# Fitting a minibinder to an Mth938-like domain

The site on this Mth938-like domain-containing protein from Hyphomicrobiales combines a loop rich in proline and glycine with strands bearing aromatic, sulfur-containing and charged side chains. A binder has to cover the nonpolar surface while compensating polar groups for the water they lose.

Target sequence: MPTDAHEPKCPGFLPGAHAIDGYGSGGFRFGGMSHRGSILALPSGVYAWSALEPADITAASLGQLFAEERGLIEHVLIGVGVAMGSLDAELKRRLNAAGIRAEPMQTGAAARTYNILLGEKRRVAAALLAVP

Starting design, a helical minibinder of 94 residues: SKEEEAKKTADEIEKALKRIIELAKKGKIKVSKEAKDLARALAFIASFMKSPKELGLEENKKKFKKLVKKLEKIANNKPLKEAVKLAKKLLRLN

Predicted complex (target, then binder):
Amino acid sequence: MPTDAHEPKCPGFLPGAHAIDGYGSGGFRFGGMSHRGSILALPSGVYAWSALEPADITAASLGQLFAEERGLIEHVLIGVGVAMGSLDAELKRRLNAAGIRAEPMQTGAAARTYNILLGEKRRVAAALLAVP
Amino acid sequence: SKEEEAKKTADEIEKALKRIIELAKKGKIKVSKEAKDLARALAFIASFMKSPKELGLEENKKKFKKLVKKLEKIANNKPLKEAVKLAKKLLRLN
């Protein structure tokens, strides 16, 4: 298995770790910018995420998360929108194999928890579905 | 058509980023980490400046303008200068 992080699939992203300064109206604020749609907040940067609903939270849609250098992410906070649901079994297996603990919760809670843990310099990522 | 031109220009910025990264990997140009990060951020933000109706356009324009100025100061080769030119064009279209 390659131990190097995959090169980002998207040509652009906002480099670096950023706190989530706001959410709602179908988007997020971070790093002095506004983003419409779901996001992945990763150690390498904040990326647009194609997931629109909980069923889209899969290992495939989280490809950029798995491209991060091994060991940089201990926990991933997964904002599942305004409802709760179980995580895909394949996703759970892939995260466990990568040493990553998944923490599903409502998007707002995920963003706030992510900010706290990021401020404590914990090894965290966030995968956040956009909410109204 | 100003909106169409903005969409086209944003796409061109993404293509310029890909070219910069490819040329740097091949050793054909030298690109600092700072310049690479600025180009990545510009391409990303440009994707949210394609229409006057985009969420947070004014905030995104301010960030974009600041980053364009930073990249311009360190753009020392043709691919980087082309990215700056395209970014300035997008600012004029918005």
């Amino acid at each position: 298995m390659p131990t190097d992080a995959h090169e980002p699939k998207c040509p652009g992203f906002l480099p670096g770790a950023h706190a989530i300064d706001g959410y709602g109206s179908g988007g997020f604020r971070f790093g002095g910018m506004s983003h419409r749609g779901s996001i992945l907040a990763l150690p390498s940067g904040v990326y647009a995420w194609s997931a629109l609903e909980p069923a889209d939270i899969t290992a495939a849609s989280l490809g950029q998360l798995f491209a991060e250098e091994r060991g940089l992410i201990e926990h991933v906070l997964i904002g599942v929108g305004v409802a709760m649901g179980s995580l895909d079994a394949e996703l759970k297996r892939r995260l466990n194999a990568a040493g990553i603990r998944a923490e599903p919760m409502q998007t707002g809670a995920a963003a706030r928890t992510y900010n706290i843990l990021l401020g404590e310099k914990r090894r965290v990522a966030a995968a956040l579905l956009a909410v109204p | 058509s100003k909106e169409e031109e903005a969409k086209k220009t944003a796409d061109e910025i993404e293509k310029a980023l890909k070219r910069i990264i490819e040329l740097a990997k091949k050793g054909k140009i030298k690109v600092s980490k700072e310049a690479k990060d600025l180009a990545r951020a510009l391409a990303f933000i440009a994707s949210f400046m394609k229409s006057p109706k985009e969420l947070g356009l004014e905030e995104n324009k301010k960030k974009f303008k600041k980053l364009v100025k930073k990249l311009e100061k360190i753009a020392n080769n043709k691919p980087l200068k082309e990215a700056v030119k395209l970014a300035k064009k997008l600012l004029r279209l918005n």

Every structure and effect on binding here is computed rather than measured. Each variant is made from the best design so far, called the reference, and compared with it.

## 1. N60L

Binder Asn60, on helix 3, rests against target Ser34 and hydrogen-bonds to its backbone. N60L is predicted to reduce affinity sharply compared with the starting design. No reliable binding pose emerges, plausibly because leucine's side chain cannot make that bond.

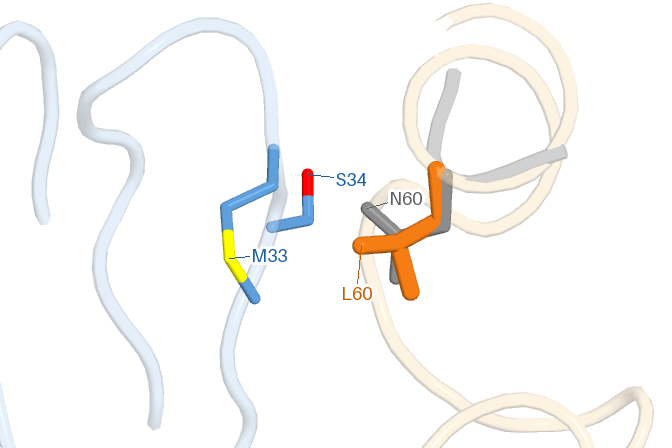
N60L laid onto the reference pose near target Met33 and Ser34, with the old side chain gray, the new one orange and target residues blue. Each close-up shows one of several predicted models, with close polar atoms joined by dashes; a bond that most other predictions lack is treated as absent in the text.

## 2. K18A/K36L/R40H

Binder Lys18, on helix 1, touches target Pro11. On helix 2, Lys36 has no steady contact, while Arg40 lies against target Phe13 and Pro15. Relative to the reference, the variant strengthens the modelled association and is carried forward.

His40 keeps arginine's partners and adds hydrogen bonds to the backbone of target Pro11 and Phe13. Binder Ala18 only grazes Pro11, and neighbouring Leu17 loses contact with it. The added bonds may explain the gain, but no change is isolated.

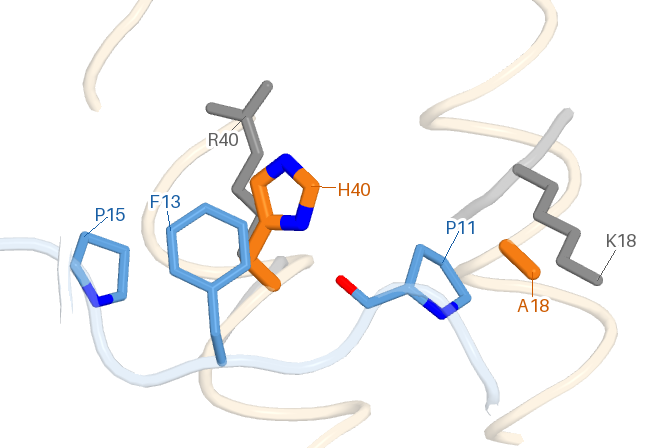
R40H and K18A with target Pro11, Phe13 and Pro15.

## 3. F48S

Binder Phe48, on helix 2, leans on target Met33 and His35. The F48S change helps predicted binding and joins the reference. Serine only brushes target Ser34 and His35. Removing the ring may relieve crowding, though the contacts alone do not explain the gain.

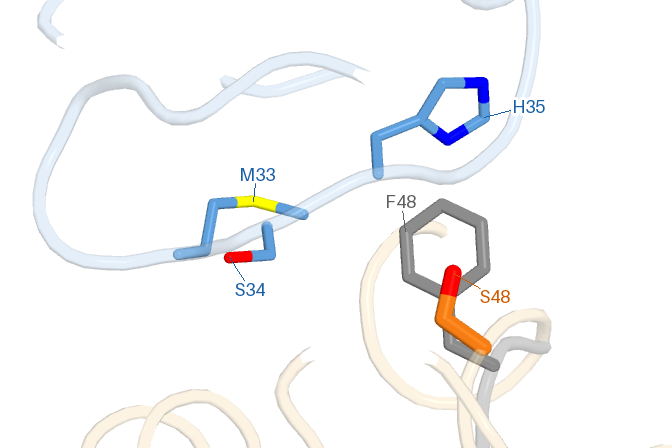
F48S with target Met33, Ser34 and His35.

## 4. E14R/F44E

Binder Glu14, on helix 1, touches target Cys10. Phe44, on helix 2, sits in a pocket formed by target Gly12, Phe13, Leu14, Phe30, Met33, His35 and Ala48. The direction of predicted binding is steeply downward, with no dependable pose. Burying a carboxylate in this largely nonpolar pocket is probably costly, although the charge reversal at position 14 may contribute.

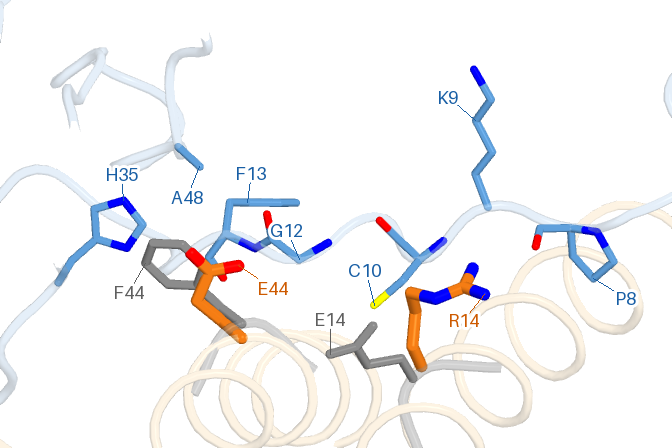
F44E and E14R laid onto the reference pose near target Lys9, Cys10, Phe13 and His35.

## 5. D37I/A43V/G56T

On binder helix 2, Asp37 contacts target Pro15 and Ala43 grazes target Gly12. Gly56, in a binder loop, skims target Ser34. The variant is predicted to reduce affinity greatly and cannot be placed with confidence. The β-branched replacements could strain the helix or loop, but their effects are not separable.

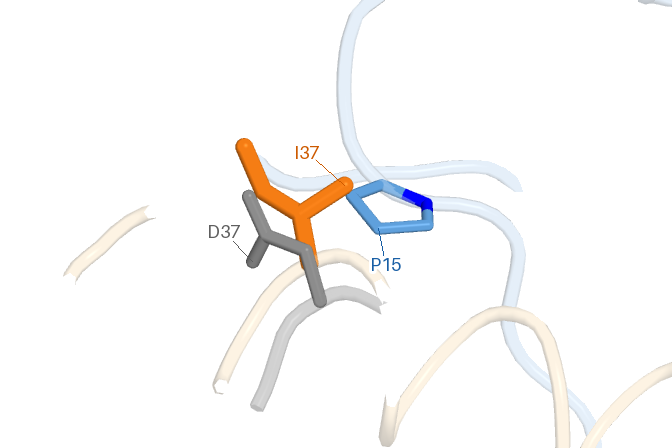
D37I with target Pro15.

## 6. V68A

Binder Val68, on helix 3, makes no lasting target contact. V68A leaves the computed association about the same and is not kept. Alanine also finds no partner, consistent with a position outside the interface.

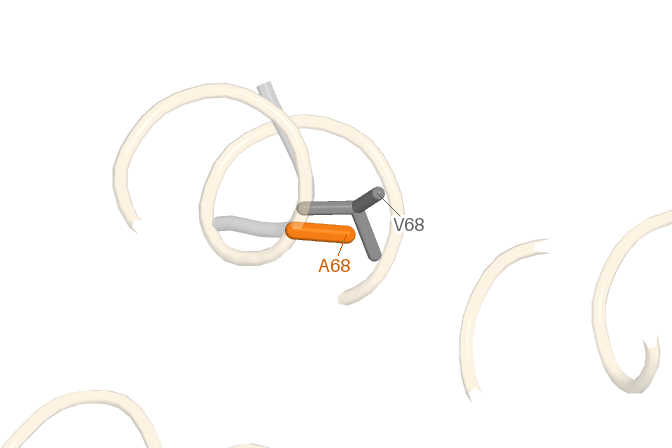
V68A, with no target residue close enough to draw.

## 7. D37E/F44W/S48N

Along binder helix 2, Asp37 meets target Pro15, Phe44 fills the pocket, and Ser48 brushes target Ser34 and His35. Together the changes hurt predicted binding badly.

Glu37 retains its partner and Asn48 makes only glancing contacts. Trp44 keeps the pocket contacts, adds target Val46 and Tyr47, and hydrogen-bonds to target His35. However, binder His40 and Ala41 lose their backbone hydrogen bonds with target Phe13. The larger side chains may displace the helix, so added contacts need not mean a better fit.

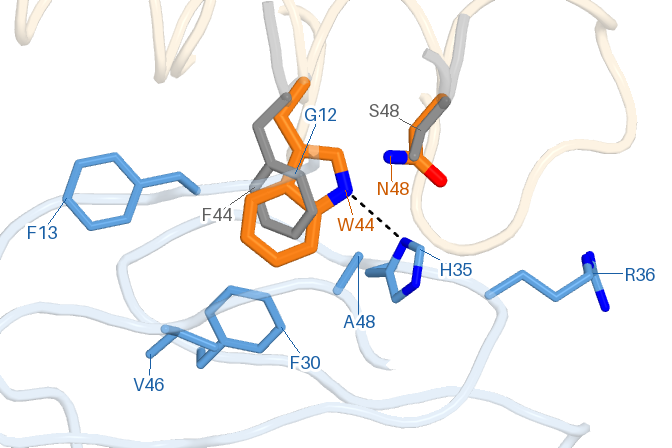
F44W and S48N with target Phe13, Phe30, His35, Arg36 and Val46.

## 8. F44V/E59V

Binder Phe44 occupies the pocket, while Glu59, on helix 3, forms a salt bridge with target Arg29 and a hydrogen bond to target Ser34. Predicted binding moves far downward, leaving no trustworthy pose. Valine probably underfills the pocket and cannot replace glutamate's polar bonds, so either change could be responsible.

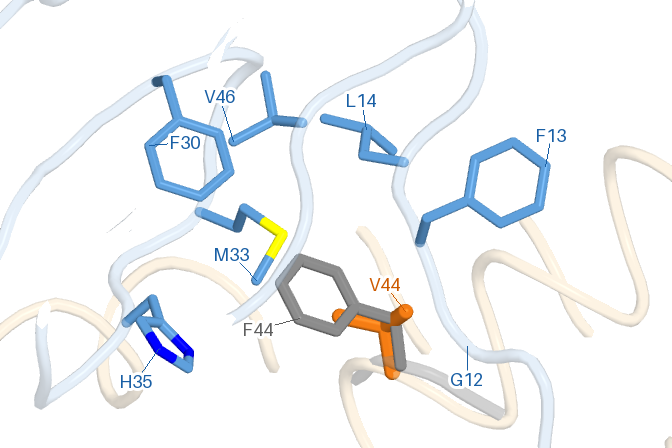
F44V laid onto the reference pose near target Phe13, Leu14, Phe30, Met33 and His35.

## 9. A41M/A83M

Binder Ala41, on helix 2, shares a backbone hydrogen bond with target Phe13, and Ala83, on helix 4, has no steady contact. The pair is predicted to enhance affinity and enters the reference.

Met41 lies against target Leu14 and Pro15, while Met83 stays off the interface. Binder Asp11 gains a salt bridge with target Lys9, and binder Glu14 a backbone hydrogen bond with target Cys10. Binder His40 gives up its hydrogen bonds to the target and its Pro15 contact. Nonpolar burial by Met41 is a likely contributor, though it is not tested alone.

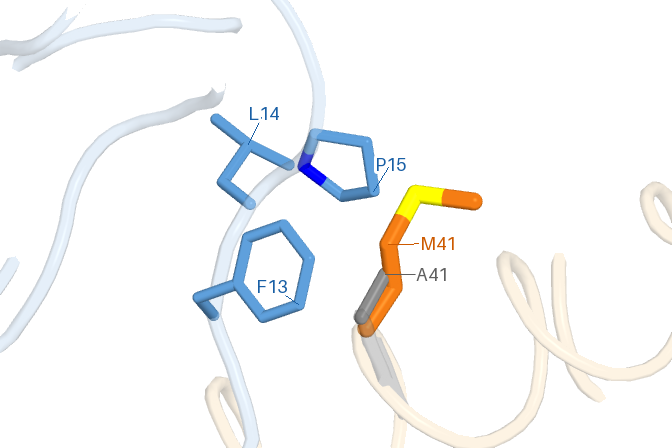
A41M with target Phe13, Leu14 and Pro15.

## 10. F44M

Besides its earlier pocket contacts, binder Phe44 now touches target Tyr47 and shares a backbone hydrogen bond with target Pro11. Relative to the reference, F44M greatly weakens the modelled association, and the pose becomes uncertain. A flexible hydrophobic chain apparently cannot stand in for the flat ring.

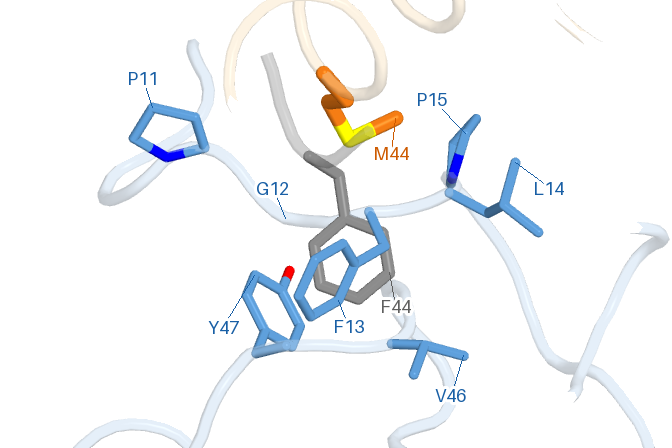
F44M with target Pro11, Phe13, Leu14 and Tyr47.

## 11. K15Y

Binder Lys15, on helix 1, touches target Lys9 and forms a salt bridge with target Glu7. The K15Y change is roughly neutral for predicted binding and is not retained. Tyrosine lies along target Glu7, Pro8 and Lys9, perhaps offsetting the lost charge pair with broader contact.

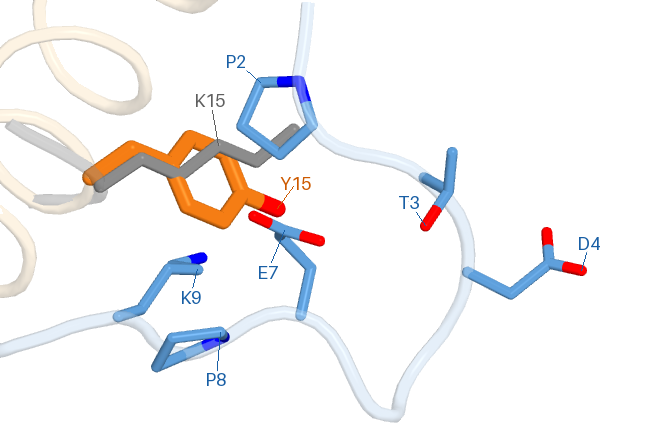
K15Y with target Glu7, Pro8 and Lys9.

## 12. F44Y

This change adds a hydroxyl to binder Phe44, whose pocket neighbours include target Phe30 and Met33. The computed direction for binding is sharply downward, with no reliable pose. The pocket may lack room or a hydrogen-bond partner for the hydroxyl.

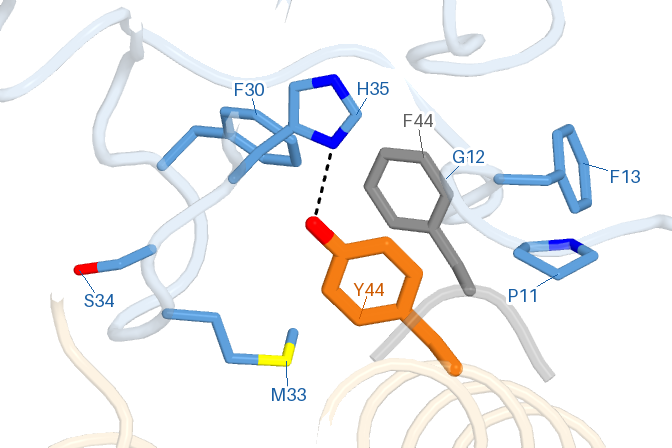
F44Y with target Phe13, Phe30, Met33 and His35.

## 13. D11Y/A18Y/F44H

Binder Asp11 pairs with target Lys9, binder Ala18 touches target Pro8 and Lys9, and Phe44 holds the pocket. The variant is predicted to reduce affinity severely, and its placement is unresolved. A smaller, more polar ring could be at fault, as could the missing charge pair or added bulk on helix 1.

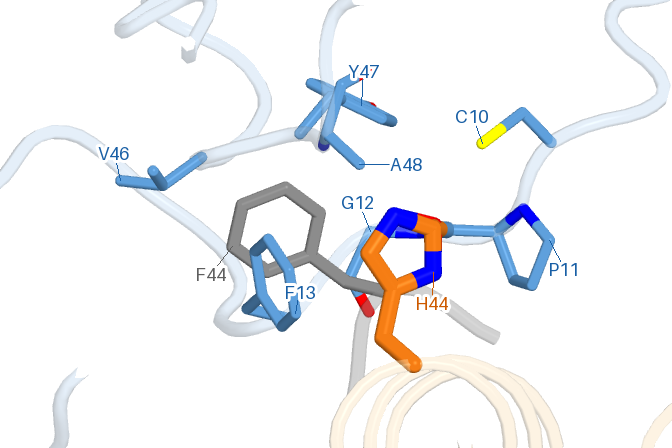
F44H with target Pro11, Phe13, Tyr47 and Ala48.

## 14. E14L/H40Q/K63S

Binder Glu14 runs along target Lys9, Cys10 and Pro11, and binder His40 contacts target Gly12 and Phe13. Lys63, on helix 3, hydrogen-bonds to the backbone of target Gly31. Relative to the reference, the modelled association is far weaker, without a credible pose. Since Phe44 is unchanged, the contacts around the pocket also appear to matter.

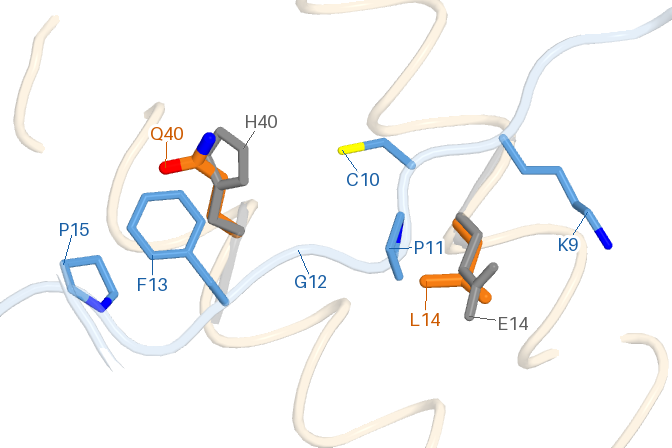
E14L and H40Q laid onto the reference pose near target Lys9, Cys10, Pro11, Gly12 and Phe13.

## 15. F44L/I45M/L55Y

Binder Phe44 sits in the pocket, adjacent Ile45 touches target Met33, and Leu55, in a binder loop, meets target Gly27 and Ser34. These changes strongly hurt predicted binding, and no clear pose results. Loss of the Phe44 ring could suffice, though the other changes may add to it.

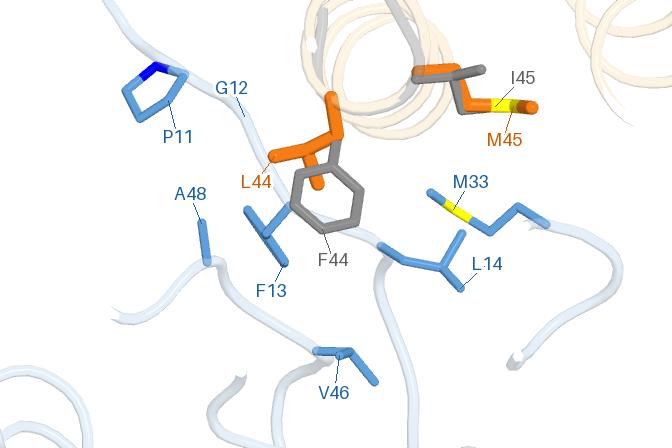
F44L and I45M laid onto the reference pose near target Phe13, Leu14 and Met33.

## 16. E14L/A18V/N60G

Binder Glu14 and Ala18 line the target loop from Pro8 to Pro11, while binder Asn60 bonds to the backbone of target Ser34. Expected binding heads steeply downward, with the pose in doubt. Glycine removes the same amide as N60L and can destabilize a helix, but the helix 1 changes may share the blame.

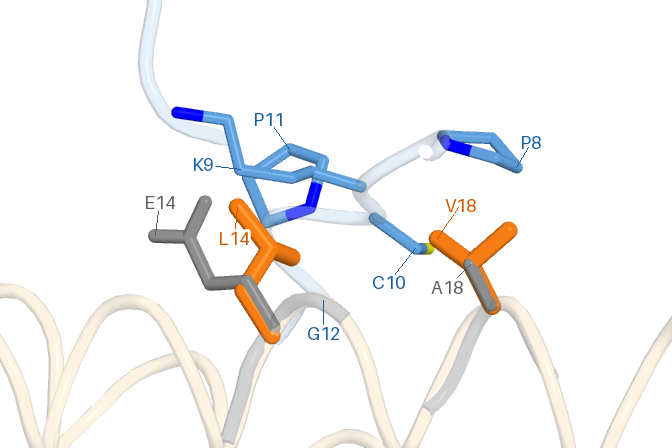
E14L and A18V laid onto the reference pose near target Pro8, Lys9, Cys10 and Pro11.

## 17. E59Q

Binder Glu59 pairs with target Arg29, touches target Gly32 and Met33, and hydrogen-bonds to target Ser34. E59Q is predicted to roughly preserve affinity, and the reference stands. Glutamine loses Arg29 but keeps the other contacts, suggesting that the salt bridge is dispensable.

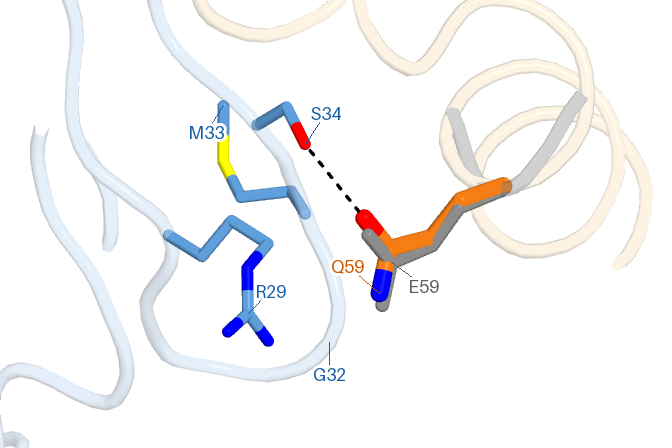
E59Q with target Arg29, Gly32, Met33 and Ser34.

## What the predictions favor

The best design is variant 9, which carries K18A/K36L/R40H/A41M/F48S/A83M. It has a confidently modelled interface and is predicted to bind far better than the start.

Final sequence: SKEEEAKKTADEIEKALARIIELAKKGKIKVSKEALDLAHMLAFIASSMKSPKELGLEENKKKFKKLVKKLEKIANNKPLKEMVKLAKKLLRLN

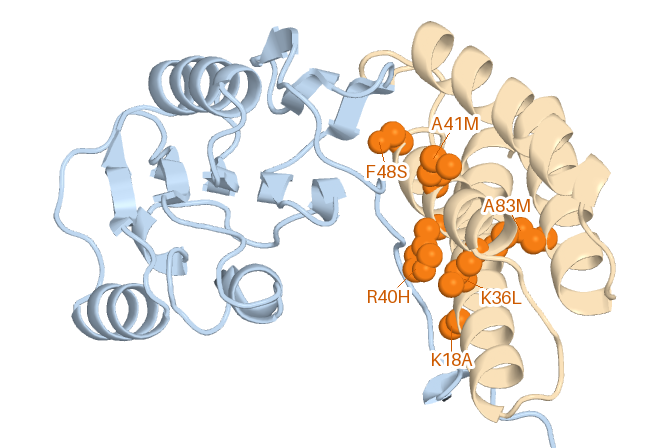
The final complex, with the target pale blue, the binder pale orange and side chains that differ from the start as orange spheres.

Above all, the predictions favor phenylalanine at binder position 44, between the target's loop and strands. Methionine and tyrosine each fare far worse alone, as does every combination that replaces it. Nearby, small serine is preferred to phenylalanine at position 48. Ala18, His40 and Met41 appear to suit the target loop, although each arrives with other changes.

On helix 3, the predictions favor polar side chains that can hydrogen-bond to target Ser34: asparagine at position 60, and glutamate or glutamine at 59. The salt bridges from binder positions 15 and 59 each look replaceable. The changes to avoid are those that alter the size, shape or polarity of Phe44, restore a bulky ring at position 48, or remove the amide of Asn60.